Interface edits in a minibinder against a bacterial GIY-YIG nuclease family protein

The target, a bacterial GIY-YIG nuclease family protein, had the sequence: MRNASPGEVGAALAALWRHAAKSIPDWLPMHHVPWLPLVYAVAARFQAAKRGRRNIYLVRLDYGDREPGLQGLYVGMTAYPPAQRFDQHRAGIRASGSVLKRGQELLLGPVLHLQHIAQADAVRIERDLALALADAGLRVEGGH

The starting minibinder, 94 residues long, had the sequence: MKRFRELVKEVKERLEKGEITAEDIEKAIEEIERVYEEEAGENPVPEIDVLIKIFKNNGEKFIDLSEDPANAKRVKQAAKLLAATLSAIEEFLQ

Predicted starting complex, target first:
Amino acid sequence: MRNASPGEVGAALAALWRHAAKSIPDWLPMHHVPWLPLVYAVAARFQAAKRGRRNIYLVRLDYGDREPGLQGLYVGMTAYPPAQRFDQHRAGIRASGSVLKRGQELLLGPVLHLQHIAQADAVRIERDLALALADAGLRVEGGH
Amino acid sequence: MKRFRELVKEVKERLEKGEITAEDIEKAIEEIERVYEEEAGENPVPEIDVLIKIFKNNGEKFIDLSEDPANAKRVKQAAKLLAATLSAIEEFLQ
Repeated sequence: MRNASPGEVGAALAALWRHAAKSIPDWLPMHHVPWLPLVYAVAARFQAAKRGRRNIYLVRLDYGDREPGLQGLYVGMTAYPPAQRFDQHRAGIRASGSVLKRGQELLLGPVLHLQHIAQADAVRIERDLALALADAGLRVEGGH
Repeated sequence: MKRFRELVKEVKERLEKGEITAEDIEKAIEEIERVYEEEAGENPVPEIDVLIKIFKNNGEKFIDLSEDPANAKRVKQAAKLLAATLSAIEEFLQ
């Protein structure tokens, strides 16, 4: 059984959301969140021109302190493996304040095609992806 | 996929009626995985693969929650999500 592509995961989650919208409990794992298909759709519009040593990554943020169930996204770029960069944030090492305070999990699925890309592409995509996600209505941090 | 479709419909209807126990969900997870693998063969539907994993994960939570009567509200929420997951699966069987 092969892994589903980002588009296939997005389609599956969109279908789930259509049937579960008002019934999705806040205690369920991230892949059940109703906005995840939108993230896949937006991220799919980006491609790097050249390969390189930079990785685009996303982190799910918890804003439950402001409103129950409220969530957001952090968009970042790193030369480290994304899991290692996330651990650095969690440890306070050159951390984004939002990831340190609110970071819950790494979301690599939507950006698997944006790993090992050239620095120039990564700088552009980090910024433009964050803007596109915000324009789609999501709460977004990072992108710089 | 005839047997898989019928199985999905049957489990969904029991979930919607509230006529399903933790033991029934445990069996349903096993049957859904087995029948799907048999009928999909070498031609799996990736979206269904994802949804079956979601169904299994949340079915296991349904089972865990069912051990304590204090979780009755959460068990009901899980059942609704399980039924919705099966409805989503049905979209990809057409």

The target site comprised a helical face running from Glu8 to Ser23, rich in alanine and leucine, and nearby loop residues including Met1 and Trp27. The binder met it with helices 3 and 4. All structures and binding effects described here were computed, not measured in a laboratory. Each trial edited the best binder so far, called the reference, and was compared with it.

Trial 1. I54S, A84T and E91L altered Ile54, which lay against target Leu16; Ala84, against target His19 and Ala20; and Glu91, which salt-bridged target Arg18 and hydrogen-bonded His19. Predicted affinity fell sharply. No reliable pose emerged, although lost hydrophobic packing and charge pairing were both plausible causes.

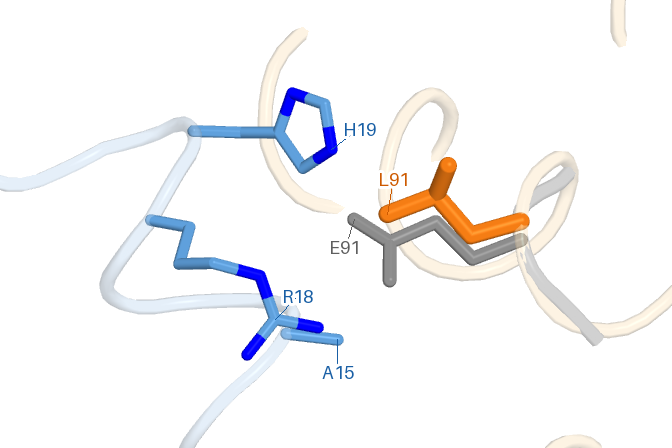
E91L overlaid on the reference pose, with the old side chain gray, the new one orange, and target Ala15, Arg18 and His19 blue. Only one of the repeated predictions is pictured each time, with dashes for its possible hydrogen bonds; the discussion ignores those that don't recur across predictions.

Trial 2. L51E and L65A replaced leucines touching target Ala12 and Trp27, respectively. The pair appeared to compromise modelled binding. Both contacts persisted, but binder Ala88 lost target Leu16. A carboxylate probably suited the nonpolar face poorly, and alanine offered the tryptophan less surface.

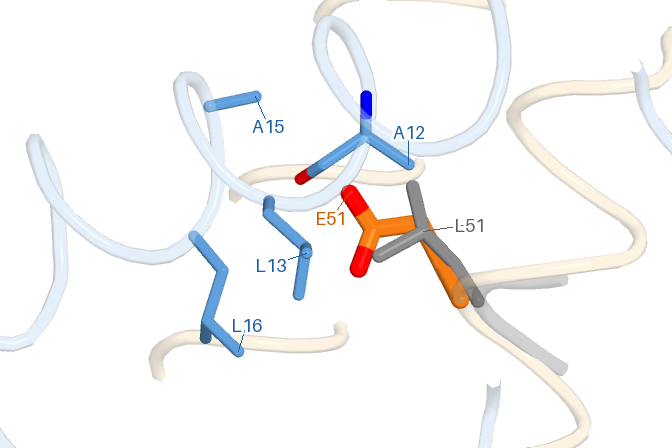
L51E with target Ala12, Leu13, Ala15 and Leu16.

Trial 3. P46K, A84N and E91F changed Pro46, which touched target Glu8, and two neighbours of target His19. The predicted result was a loss. Lys46 hydrogen-bonded the target Arg2 backbone, and Asn84 bonded target Ser23, but these gains perhaps failed to repay the loss of Glu91's salt bridge and hydrogen bond.

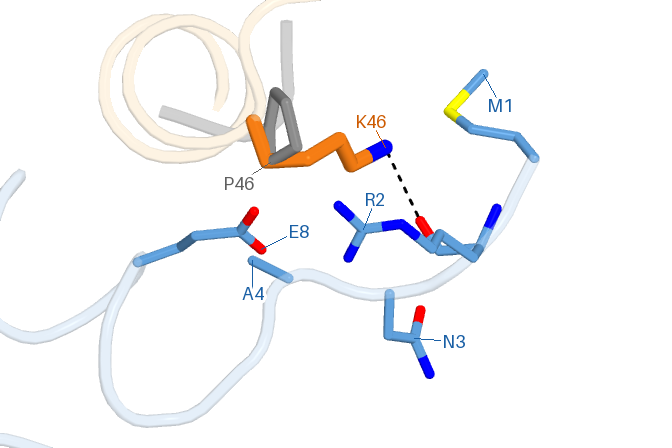
P46K with target Arg2, Ala4 and Glu8.

Trial 4. E47N, A84L and F92L replaced Glu47, near the like-charged target Glu8; Ala84, against target His19 and Ala20; and Phe92, over target Ala11, Ala12 and Ala15. The interface was predicted to be far less stable. Without a dependable pose, crowding at 84 and reduced coverage at 92 remained conjectures.

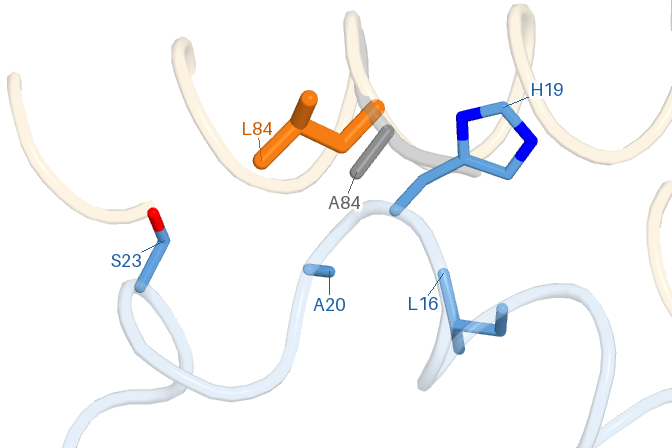
A84L with target Leu16, His19, Ala20 and Ser23.

Trial 5. P46E, E47A and N57D changed both neighbours of target Glu8, along with Asn57, which had no consistent partner. This binder was expected to grip the target less well. Its placement was uncertain, but Glu46 may have reintroduced the repulsion that removing Glu47 would have relieved.

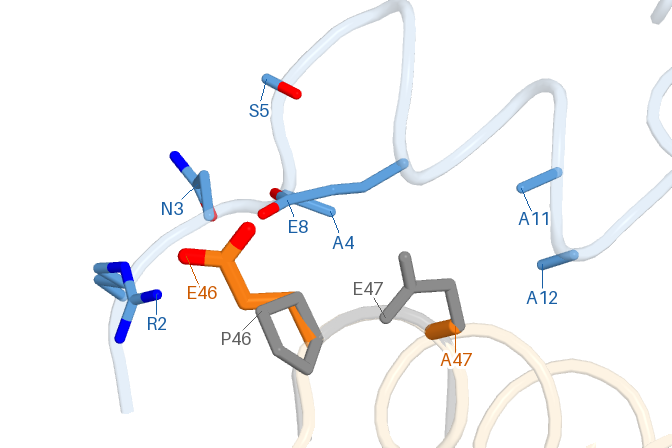
P46E and E47A overlaid on the reference pose, near target Ala4, Ser5 and Glu8.

Trial 6. K53F, K61E and A78L replaced Lys53, which lacked a lasting contact; Lys61, which rested on target Trp27; and Ala78, which grazed that tryptophan. Computed affinity rose greatly, and this variant became the reference. Phe53 packed against target Met1, Ala44 and His113, Leu78 covered target Trp27, and Glu61 brushed target His116. Binder Val50 and Asn57 also gained target Met1 and His113, respectively. Added hydrophobic burial at two separate patches was the likely reason, though no edit was tested alone.

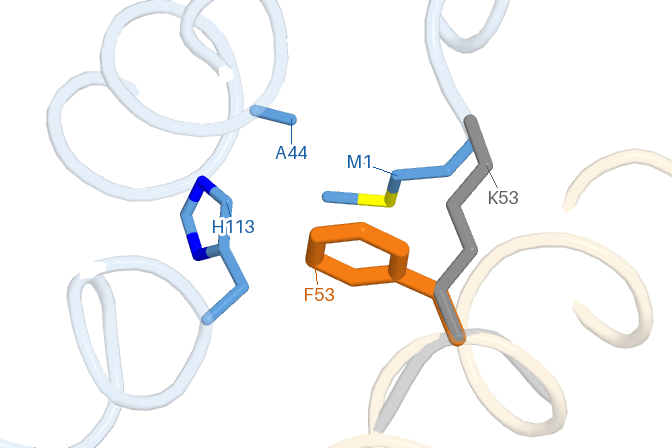
K53F with target Met1, Ala44 and His113, the earlier binder overlaid on the new pose.

Trial 7. I25L, N57Y and L81V altered Ile25, which had no regular target contact; Asn57, against target His113; and Leu81, now against target Met30. The edits appeared to weaken predicted binding. Tyr57 kept its partner and Val81 met target Ile24 and Leu28, while binder Phe53 lost target Ala44. The bulky tyrosine may have disturbed Phe53, one helical turn away.

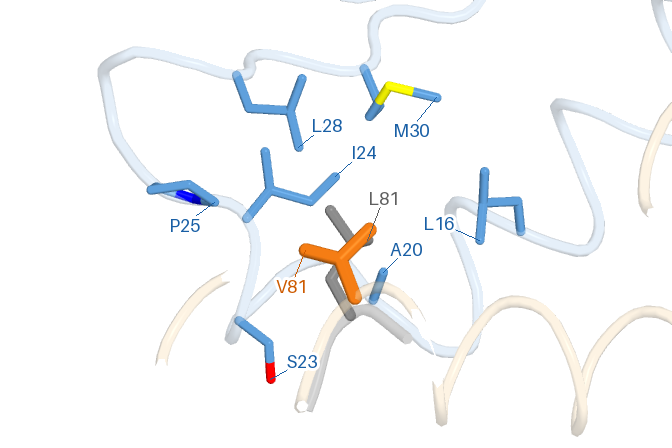
L81V with target Ile24, Leu28 and Met30.

Trial 8. I54M, N58W and T85V replaced Ile54, against target Leu16 and Tyr40; Asn58, lightly touching target Leu28, Met30 and Leu112; and Thr85, grazing target Leu16. The binding prediction was a loss. Met54 exchanged target Leu16 for Leu13, Trp58 packed against target Leu16, Met30 and Leu112, and Val85 met target Leu16. Binder Leu78, however, left target Trp27, suggesting that the added bulk unsettled existing packing.

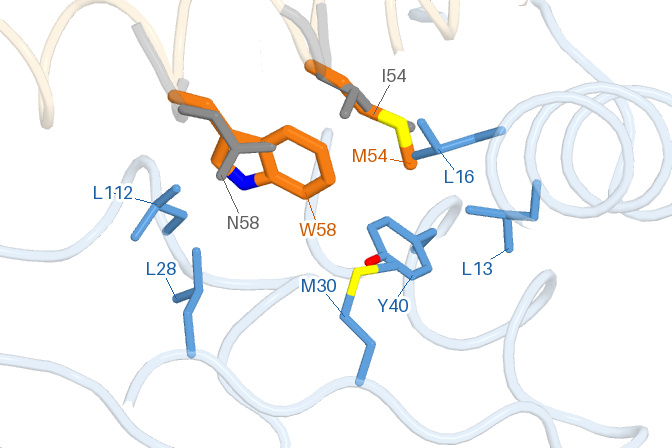
I54M and N58W with target Leu13, Leu16, Met30, Tyr40 and Leu112.

Trial 9. L51E, L81F and E91Q changed the leucines against target Ala12 and Met30 and the glutamate paired with target Arg18. The modelled interface was much less stable. No convincing pose was found; burying one charge while removing another from a salt bridge may have contributed.

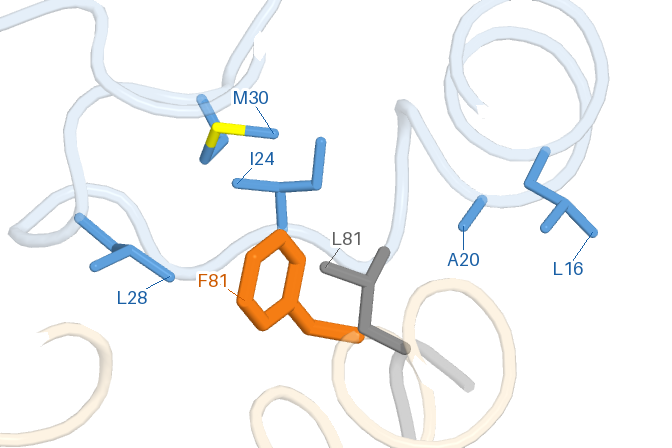
L81F with target Ile24, Leu28 and Met30.

Trial 10. L78Y and A88E replaced Leu78, on target Trp27, and Ala88, against target Ala15 and Leu16. This binder was predicted to grip far worse. Tyr78 kept its contact and Glu88 hydrogen-bonded target His19, but binder Gln77 lost its hold on target Pro25 and Trp27. A long, charged side chain probably fitted badly where a methyl group had sat.

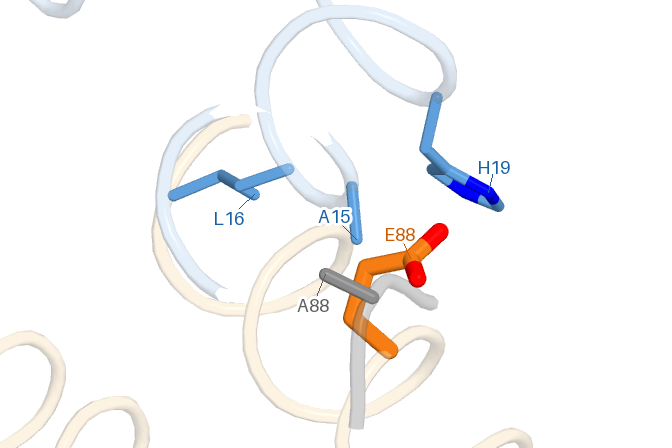
A88E with target Ala15, Leu16 and His19.

Trial 11. N58F, A88I and F92V altered the lightly engaged Asn58; Ala88, against target Ala15 and Leu16; and Phe92, over target Ala12 and Ala15. Predicted affinity fell. Phe58 packed against target Leu28, Leu108 and Leu112, and Ile88 against target Leu16 and His19, but Val92 disengaged. The pose shifted, parting binder Pro46 and Glu47 from target Glu8, perhaps because the redistributed bulk no longer matched the target helix.

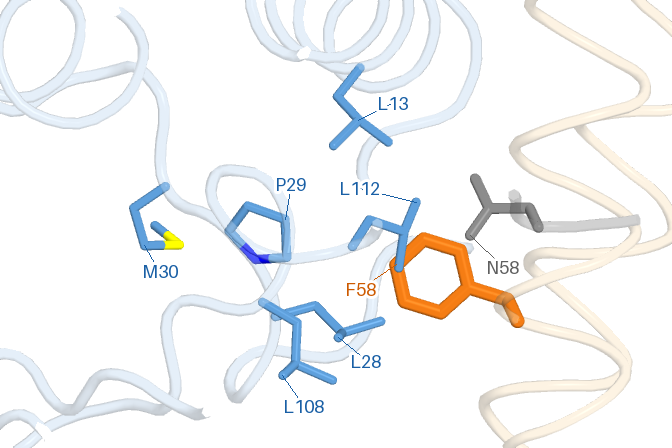
N58F with target Leu28, Leu108 and Leu112.

Trial 12. P46N, I54T and T85W changed Pro46, on target Glu8; Ile54, on target Leu16 and Tyr40; and Thr85, just reaching target Leu16. The edits appeared to compromise computed binding severely. Asn46 hydrogen-bonded target Glu8, Trp85 met target Leu16 and Leu112, and Thr54 moved to target Leu112 and His113. Binder Phe53 lost target Ala44 and His113, so disrupted hydrophobic packing likely outweighed the new contacts.

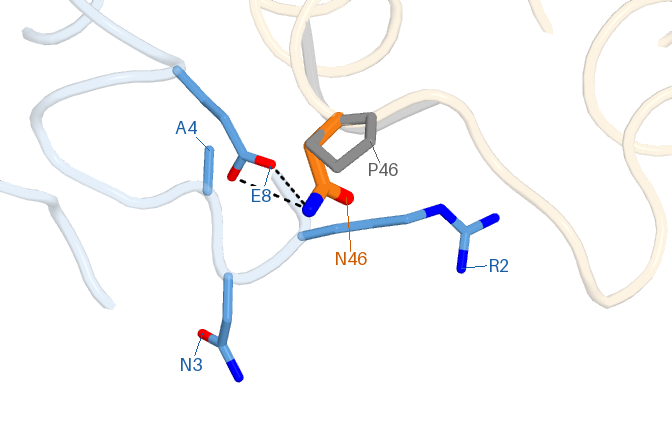
P46N with target Ala4 and Glu8, the earlier binder overlaid on the new pose.

Trial 13. D49V, L81Y and S87L replaced Asp49, grazing target Met1; Leu81, on target Met30; and Ser87, on target His19. The prediction was a large loss of binding. The variant could not be placed reliably, leaving crowding by the larger helix 4 residues only a possibility.

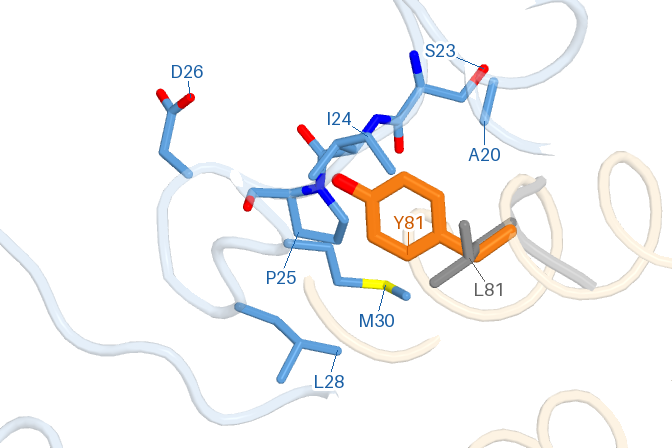
L81Y overlaid on the reference pose, near target Ile24, Leu28 and Met30.

Trial 14. I20M, D49S and N58T altered Ile20, a loop residue with no persistent target contact; Asp49, brushing target Met1; and Asn58, brushing target Leu28, Met30 and Leu112. The interface was predicted to be more stable, and this variant became the reference. Met20 stayed disengaged, and Ser49 and Thr58 touched the target only lightly. Binder Glu61 gained a hydrogen bond to target His116, which may have helped, but the edited residues' own contacts did not explain the gain.

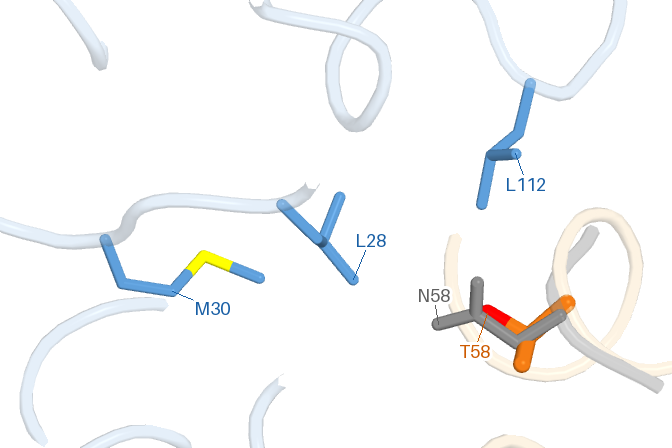
N58T with target Leu28, Met30 and Leu112.

Trial 15. S49R and A88Q replaced Ser49, grazing target Met1, and Ala88, against target Ala15 and Leu16. The expected grip on the target was much poorer. Arg49 remained peripheral and Gln88 reached target His19, while binder Glu47, Ile54 and Ala84 lost packing against target Glu8, Tyr40 and His19, respectively. Since charged, hydrophobic and neutral polar replacements for Ala88 had all accompanied losses, size was the likeliest shared problem.

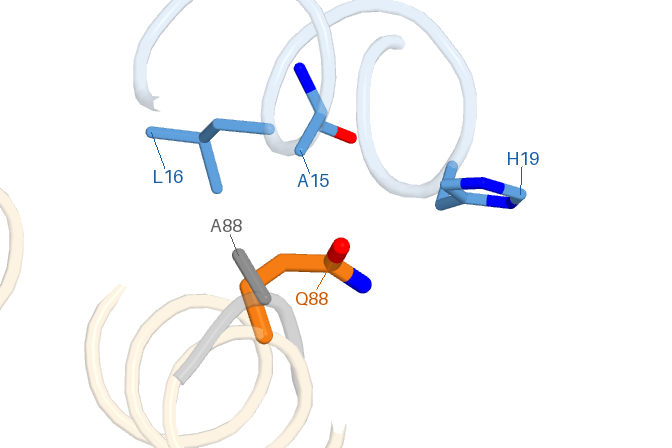
A88Q with target Ala15, Leu16 and His19.

Trial 16. V45I and D64E changed Val45, a loop residue without a steady partner, and Asp64, which salt-bridged target Arg51 and touched target His116. Predicted affinity rose, and both edits were kept. Ile45 made no lasting contact and Glu64 retained the same partners, so the contacts left the gain unexplained, though the longer glutamate might have reached the arginine with less strain.

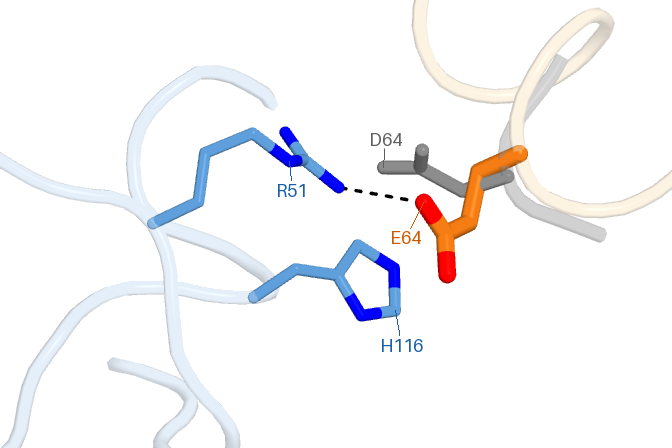
D64E with target Arg51 and His116.

The best design overall came from trial 16 and carried I20M, V45I, D49S, K53F, N58T, K61E, D64E and A78L. It was predicted to bind far better than the start, with a confidently modelled interface.

Its sequence was: MKRFRELVKEVKERLEKGEMTAEDIEKAIEEIERVYEEEAGENPIPEISVLIFIFKNTGEEFIELSEDPANAKRVKQLAKLLAATLSAIEEFLQ

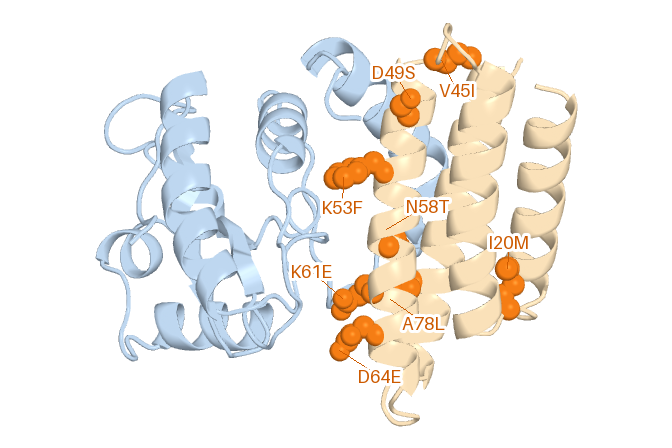
The final complex, with the target pale blue, the binder pale orange, and side chains differing from the start as orange spheres.

The predictions favored a hydrophobic stripe on binder helix 3: Val50, Leu51 and Ile54 against target Val9, Ala12, Leu16 and Tyr40, with aromatic Phe53 against target Met1, Ala44 and His113. Binder Leu65, Arg74, Gln77 and Leu78 surrounded target Trp27. Where helix 4 met the target helix, the favored binder residues were small at 84, 87 and 88, with Phe92 covering target Ala12 and Ala15. Binder glutamates supplied polar anchors: Glu91 to target Arg18 and His19, Glu64 to target Arg51, and Glu61 to target His116.

The predictions disfavored enlarging binder Ala84 or Ala88, placing a negative charge at 51, removing the charge at 91, putting aromatic bulk at 58, and replacing Ile54, Leu81 or Phe92. Because edits always came in groups, these preferences remained inferences. New contacts often accompanied predicted losses when established ones were displaced, so the favored changes were those that extended the interface while leaving its existing packing largely intact.